# Reading an antibody interface on a single-stranded DNA-binding protein

The target is a single-stranded DNA-binding protein, or possibly one domain of it, from unclassified Spirochaetota. The site spans its N-terminal loop, a helix, and strands that mix greasy side chains with asparagine and glutamine. All structures and outcomes here are computed, and none comes from an assay.

Target sequence: MRNFNLAIVEGRLTQDPELRYTQNGTAMCKFSIANNNAYYKDNELQEEVNFFDITTWSKLAEQCNEYLKKGRRVIINGRLRQSKWQDDEGANHSKLSIIGNQVQFLDSQNGQKNIEEQPV

Starting antibody Fv: VH: EVQLVESGGGLVQPGGSLRLSCAASGFTFDYYFMHWVRQAPGKGLEWVASILPGFGITYYADSVKGRFTISADTSKNTAYLQMNSLRAEDTAVYYCARPSEENYLLLMLFDYWGQGTLVTVSS VL: DIQMTQSPSSLSASVGDRVTITCRASQSIGFFLAWYQQKPGKAPKLLIYSADTLQSGVPSRFSGSRSGTDFTLTISSLQPEDFATYYCQQSSIFSATFGQGTKVEIK

Predicted structure:
Amino acid sequence: MRNFNLAIVEGRLTQDPELRYTQNGTAMCKFSIANNNAYYKDNELQEEVNFFDITTWSKLAEQCNEYLKKGRRVIINGRLRQSKWQDDEGANHSKLSIIGNQVQFLDSQNGQKNIEEQPV
Amino acid sequence: EVQLVESGGGLVQPGGSLRLSCAASGFTFDYYFMHWVRQAPGKGLEWVASILPGFGITYYADSVKGRFTISADTSKNTAYLQMNSLRAEDTAVYYCARPSEENYLLLMLFDYWGQGTLVTVSS
Amino acid sequence: DIQMTQSPSSLSASVGDRVTITCRASQSIGFFLAWYQQKPGKAPKLLIYSADTLQSGVPSRFSGSRSGTDFTLTISSLQPEDFATYYCQQSSIFSATFGQGTKVEIK
């Protein structure tokens, strides 16, 4: 039985997505989003930004590359994944990323096709 | 095997209340969104509400916000739809549904369905 | 609100015919569209998800495609058991919208 793993985050792309294909022809699209938060400290508004790395596969990867560019606002439904590796010096590294299952485009692409998607 | 069984439908007057149940079996109830989808007689399908039972995350269609409440009892593997302030246009067969196993994180994909329970709102 | 406009509202066809049903989204939804079949007195059955991916156990005569915001369900050779009403459905992360349905009648 698999453990539960779900991440839902909103943000804007920090750069254009990068599409690649594996040797087996599977599409992989990577991009990062800036996730902004605000809170008060000592009666002053504070802001923070988190950067989340998103990886998408197969048909979703191609869709992301087709529709997304820097500055686009999205909501990502996905799961957390840890990558681990050793560098050439033998040091261990790890990072968290989100494997996207669904990507919702929140900005209108152009003109008259803008019908705002309702959040819950 | 996955089974969803609705109950609690019936005849009710406008302004009345009714509570529907969806008894679930064959899967880890807490980990799957449970949905209510309704169909007025001779009409199309309309999504109503959704819940992630283990975490209490809920979503509602605009047509039912403020009148309907979705809930779940994880000890009984049962989702509920409390329907208040019922109107004639709420008359429908109410289905509960669950996403597919392979796409269980695609929240609004209705792979498994119950048999439905009829709610009739008339004077 | 995302509106899904489905056409035609009904059609009649003979066994063996190729049948095409279309669904248009009022804005971009990517490929997050599903097709359902519903027979009278029964719950809907998921046929296709992600625009063109066939659900397990669904006959290969069913297929889906997308061009922009236009989506198509095709039945390559209509069978008597394909008499039903067909619905498209877009999904967002927090909501879902169905088309109004297409009734397929077998001549």

H: and L: mark the heavy and light chains, each numbered sequentially; unprefixed residues are the target's. Each round is compared with the reference, the best design so far.

## The strands around Gln102

H:Leu106 grazes Asn101 and Gln102. Is H:p.Leu106Phe predicted to be beneficial, detrimental or neutral?

Detrimental. The variant has no reliable pose, so contacts cannot explain why.

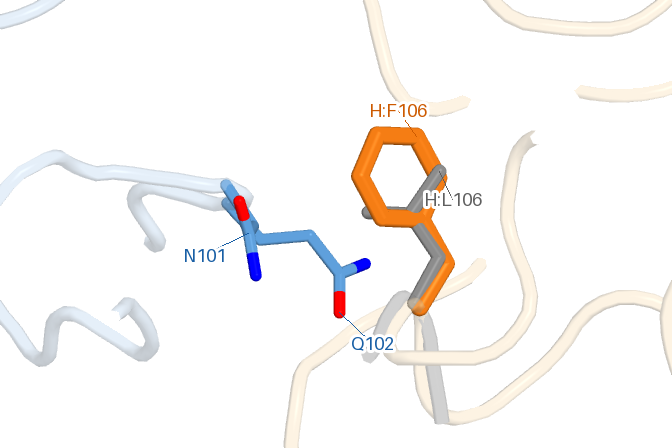
H:p.Leu106Phe beside Asn101 and Gln102, with the old side chain gray, the new one orange and target residues blue. Here and below, any dashes link polar atoms that lie close in one sampled model; some don't hold up in repeat predictions, and the text doesn't count them.

H:Leu107 brushes Asn77 and Gln102, L:Phe32 packs against Leu60 and Gln102, and L:Ser91 makes a backbone hydrogen bond to Gln102. If built, would H:p.Leu107Ser + L:p.Phe32Asn + L:p.Ser91His be expected to beat the reference?

Most likely, yes, and it becomes the reference. The pose shifts: H:Ser107 hydrogen-bonds to Asn77 and Gln102, L:Asn32 to Gln102 and the Val103 backbone, and L:His91 keeps the backbone bond. Polar partners may suit these strands, though no single change can be credited.

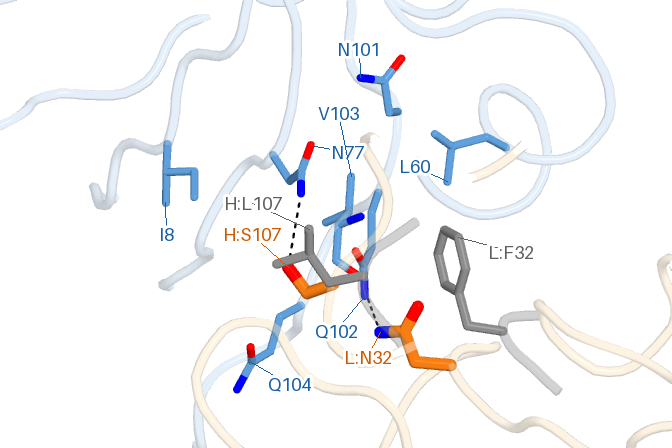
L:p.Phe32Asn and H:p.Leu107Ser near Asn77, Gln102 and Val103.

## CDR-L1 and the helix

L:Phe31 lies against Gln63 and Tyr67. Does L:p.Phe31Tyr improve predicted binding?

No, it makes it worse. Tyrosine packs against Lys59 and Gln63 but leaves Tyr67, and its hydroxyl finds no compensating hydrogen bond.

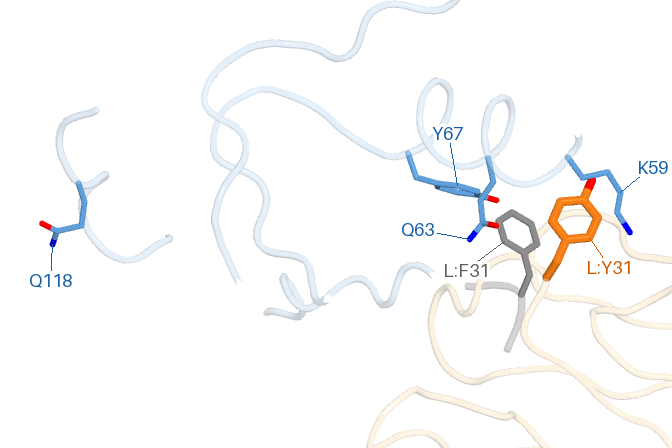
L:p.Phe31Tyr near Lys59, Gln63 and Tyr67.

Starting from that same phenylalanine, which label fits the prediction for L:p.Phe31Leu: beneficial, detrimental or neutral?

Beneficial, and it is kept. Leucine also trades Tyr67 for Lys59, but adds a backbone hydrogen bond to Gln63. A smaller side chain may let the loop settle closer to the helix.

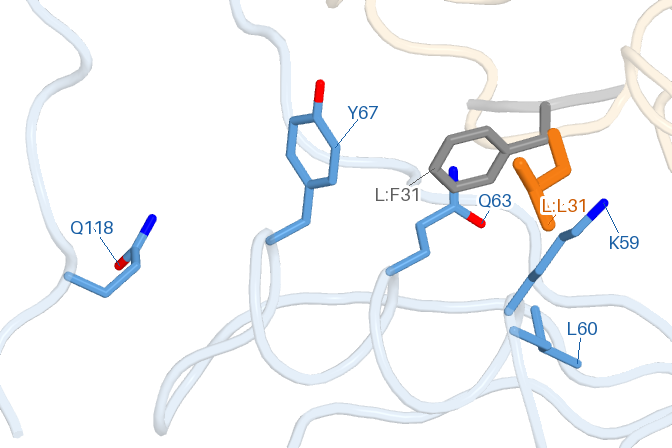
L:p.Phe31Leu near Lys59, Leu60, Gln63 and Tyr67.

L:Ser28 only skims Tyr67, Phe105 and Gln109. Would an L:p.Ser28Phe variant be expected to outbind the reference?

Most likely, yes, and it carries forward. The ring packs against Tyr67 and Phe105, probably covering an aromatic patch that serine leaves open. L:Leu31 also reaches Leu60, although L:Arg66 loses its hydrogen bond to Tyr67.

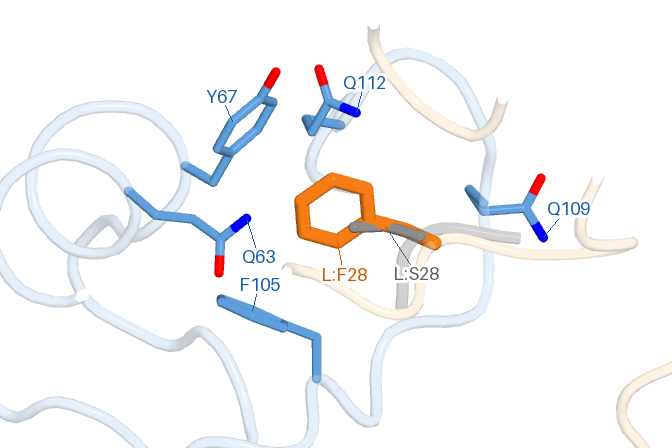
L:p.Ser28Phe beside Tyr67 and Phe105.

## The N-terminal loop and neighboring strands

H:Tyr31 and H:Phe55 rest on Phe4, while L:Asn32 hydrogen-bonds to Gln102 and Val103. Does H:p.Tyr31Ser + H:p.Phe55Gly + L:p.Asn32Leu strengthen modelled binding?

No, it is far worse, with no dependable pose. Removing the rings around Phe4, the amide at Gln102, or both could be responsible.

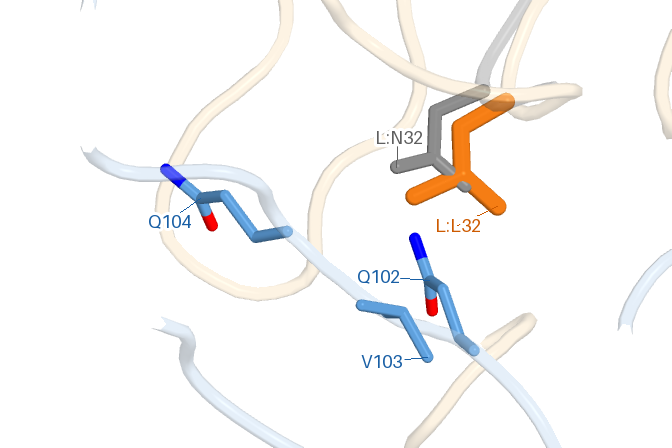
L:p.Asn32Leu, overlaid on the earlier pose, near Gln102, Val103 and Gln104.

H:Ile57 has no lasting target contact. Should H:p.Ile57Leu come out beneficial, detrimental or neutral in the prediction?

Neutral, so the reference stands. Leucine makes no steady contact either, which probably explains the indifference.

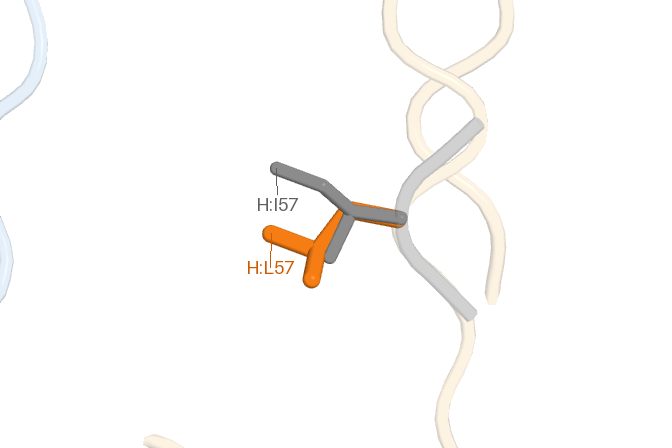
H:p.Ile57Leu, with no target residue near enough to draw.

L:Ile93 nestles among Ile8, Ile75, Asn77 and Gln104, with a backbone hydrogen bond to Gln104. Would L:p.Ile93Phe be predicted to beat the reference?

Probably not; it falls short. The bond survives, but the ring loses Ile75 and neighboring L:Phe94 loses Ile8. A flat ring seems to fit less well than branched isoleucine.

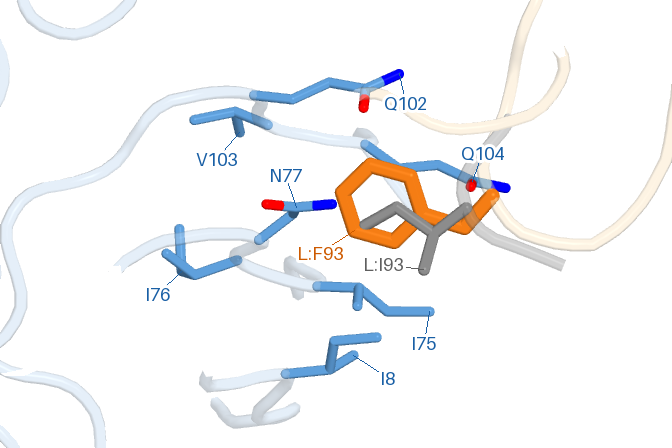
L:p.Ile93Phe among Ile8, Ile75, Asn77 and Gln104.

H:Leu106 now packs against Asn101. Does H:p.Leu106Phe improve predicted binding in this setting?

No, it is roughly neutral and is not kept. The ring adds Gln102 packing, but H:Ser107 loses its hydrogen bonds to Asn77 and Gln102, perhaps cancelling the gain. The contrast with the first round suggests that this change depends on its surroundings.

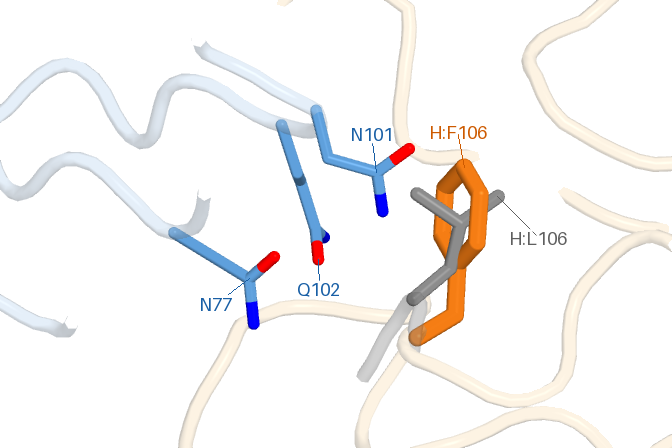
H:p.Leu106Phe near Asn77, Asn101 and Gln102.

H:Tyr59 grazes Ile8, H:Tyr104 packs against and hydrogen-bonds to Arg2, and L:Phe28 covers Tyr67 and Phe105. Is H:p.Tyr59Phe + H:p.Tyr104Arg + L:p.Phe28Glu modelled as beneficial, detrimental or neutral?

Detrimental. H:Phe59 has no steady contact, and H:Arg104 leaves Arg2, possibly through charge repulsion. L:Glu28 retains the packing and hydrogen-bonds to Tyr67, but may pay for placing a charge on an aromatic patch.

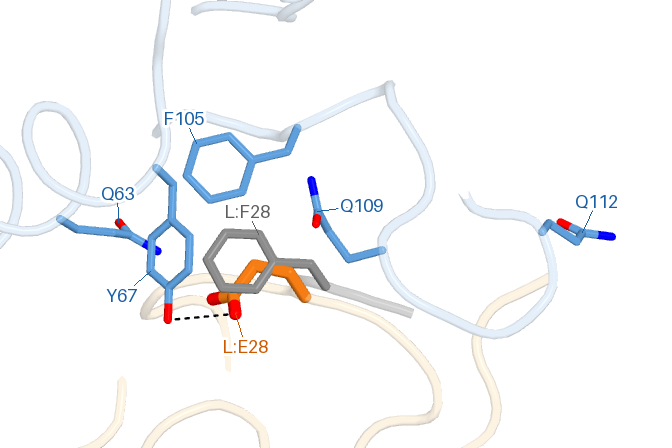
L:p.Phe28Glu beside Tyr67 and Phe105.

## CDR-H3 and CDR-L3 across the strands

H:Leu105 packs against Leu6 and bonds to Asn77 through the backbone. L:Leu31 touches Lys59, Leu60 and Gln63, and L:Ile93 sits in its strand cluster. Would H:p.Leu105Met + L:p.Leu31Ser + L:p.Ile93Ser be expected to surpass the reference?

Probably not; it falls far short. Methionine swaps Leu6 for Arg79 and Asn101, L:Ser31 hydrogen-bonds to Gln63 but gives up the helix packing, and L:Ser93 merely brushes Gln104. Lost hydrophobic burial is a plausible cause.

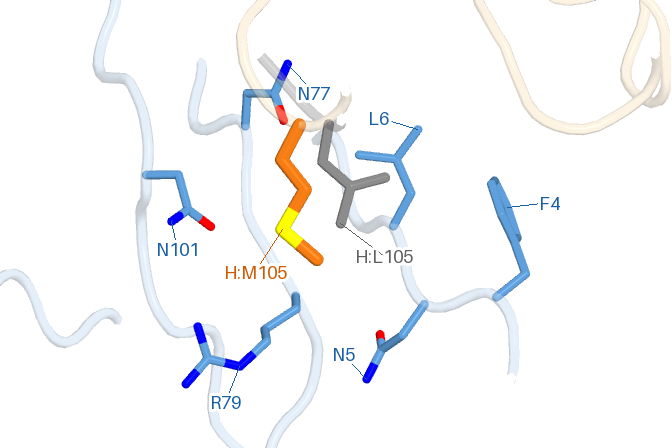
H:p.Leu105Met near Leu6, Asn77, Arg79 and Asn101.

H:Leu105 contacts Leu6 and Asn77, while L:Ile93 and L:Phe94 share Ile8 and Ile75. Does H:p.Leu105Thr + L:p.Ile93Val + L:p.Phe94Leu improve computed binding?

No, it makes it worse. Valine keeps isoleucine's partners and adds Gln102, but threonine loses Leu6 and L:Leu94 loses Ile8. The smaller side chains may underfill the surface.

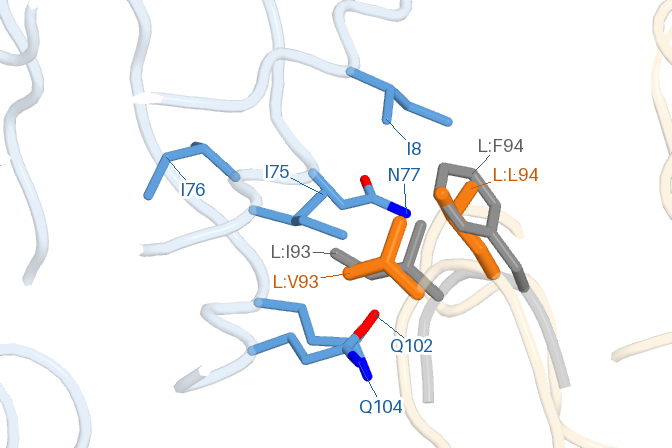
L:p.Ile93Val and L:p.Phe94Leu near Ile8, Ile75 and Gln104.

H:Leu106 touches Asn101, H:Ser107 hydrogen-bonds to Asn77 and Gln102, and L:Ser92 skims Gln102 and Gln104. Which predicted label suits H:p.Leu106Phe + H:p.Ser107Leu + L:p.Ser92Leu: beneficial, detrimental or neutral?

Beneficial, making this the reference. H:Phe106 packs against Asn101 and Gln102, H:Leu107 against Ile8, and L:Leu92 against Gln104, while L:His91 gains a hydrogen bond to Gln102. Since H:Phe106 alone already displaces the serine's bonds, leucine may make better use of that space, though the individual contributions are unresolved.

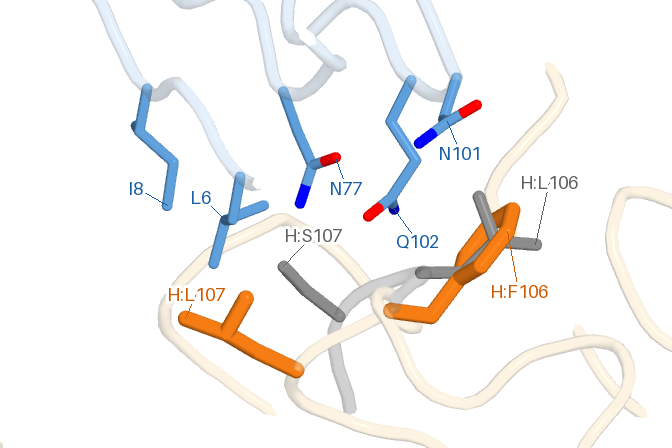
H:p.Ser107Leu and H:p.Leu106Phe near Ile8, Asn101 and Gln102.

H:Tyr104 rests on Arg2, and H:Leu107 and L:Ile93 both meet Ile8. If built, would H:p.Tyr104Leu + H:p.Leu107Phe + L:p.Ile93Gln be predicted to outdo the reference?

Probably not; it is far behind and has no trustworthy pose. Crowding or added polarity near Ile8 could contribute, as could losing the ring at Arg2.

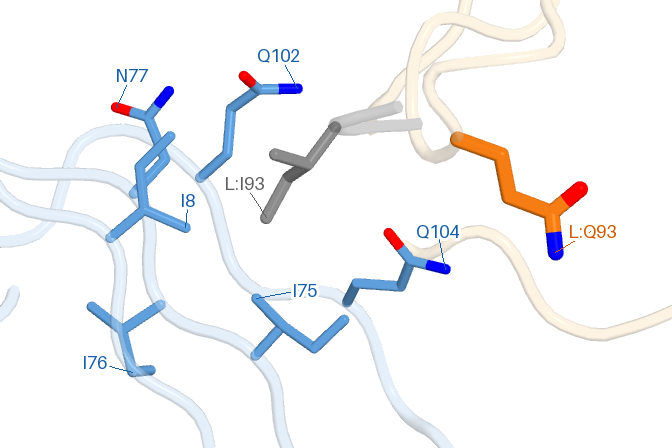
L:p.Ile93Gln, overlaid on the earlier pose, near Ile8, Ile75 and Gln104.

H:Leu105 packs against Leu6, H:Phe106 covers Asn101 and Gln102, and L:Asn32 bonds to Gln102 and Val103. Does H:p.Leu105His + H:p.Phe106Val + L:p.Asn32Gln raise predicted affinity?

No, it lowers it. Glutamine preserves the hydrogen bonds, but histidine trades Leu6 for Asn101, which valine no longer reaches. H:Leu107 and L:Ile93 also lose Ile8, suggesting looser packing across the strands.

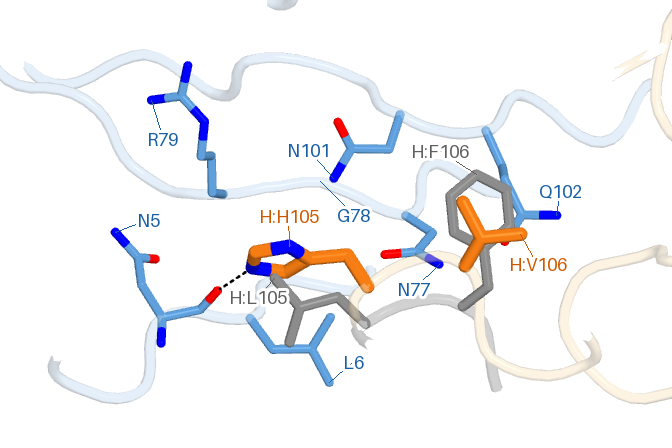
H:p.Leu105His and H:p.Phe106Val near Leu6, Asn101 and Gln102.

H:Leu105 again starts on Leu6, L:Asn32 on Gln102 and Val103, and L:Ile93 in the cluster around Ile8. Is H:p.Leu105Gly + L:p.Asn32Phe + L:p.Ile93Leu predicted to be beneficial, detrimental or neutral?

Strongly detrimental. The pose shifts, glycine loses Leu6, and L:Leu93 misses Ile8. L:Phe32 packs against Leu60, Asn101 and Gln102 but cannot replace the amide's hydrogen bonds. These losses probably compound.

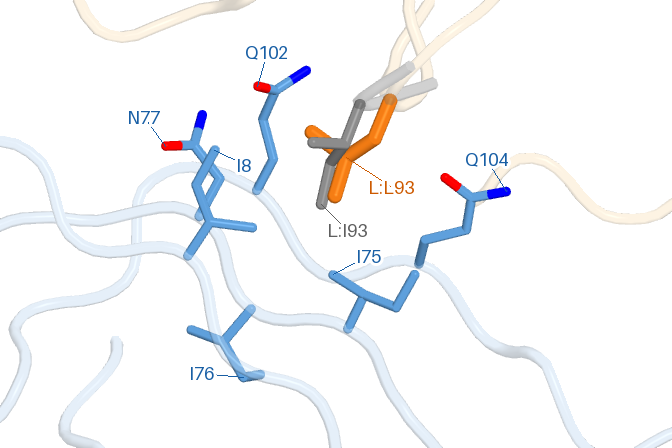
L:p.Ile93Leu near Ile8, Ile75, Asn77 and Gln104.

## What the target asks of a binder

The best design comes from the thirteenth round, with a confidently modelled interface and far better predicted binding than the start. It carries H:p.Leu106Phe + L:p.Ser28Phe + L:p.Phe31Leu + L:p.Phe32Asn + L:p.Ser91His + L:p.Ser92Leu.

Its sequence: VH: EVQLVESGGGLVQPGGSLRLSCAASGFTFDYYFMHWVRQAPGKGLEWVASILPGFGITYYADSVKGRFTISADTSKNTAYLQMNSLRAEDTAVYYCARPSEENYLFLMLFDYWGQGTLVTVSS VL: DIQMTQSPSSLSASVGDRVTITCRASQFIGLNLAWYQQKPGKAPKLLIYSADTLQSGVPSRFSGSRSGTDFTLTISSLQPEDFATYYCQQHLIFSATFGQGTKVEIK

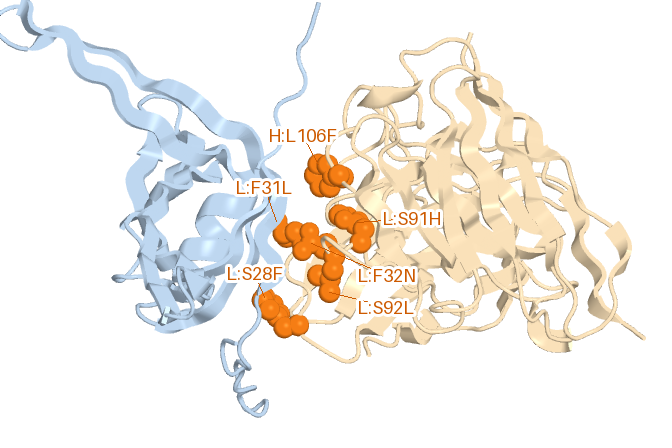
The whole final complex, with the target pale blue, the binder pale orange and side chains that differ from the start as orange spheres.

Single changes give the clearest evidence. The predictions favor an aromatic ring at L:28 against Tyr67 and Phe105, leucine over a ring at L:31 on the helix, and isoleucine over phenylalanine at L:93. Beside the helix, L:Asp52 retains its salt bridge to Lys59.

Grouped changes support the rest less directly. The predictions favor hydrogen-bonding side chains at L:32 and L:91 facing Gln102, surrounded by hydrophobic packing: H:Leu105 on Leu6, H:Leu107 and L:Phe94 on Ile8, and L:Leu92 on Gln104. H:Phe106 appears useful only in suitable company. Rings at H:31, H:55 and H:104 cover Phe4 and Arg2.

The predictions disfavor combinations that strip those rings, shrink or add polarity to the side chains over Leu6 and Ile8, or make L:32 nonpolar.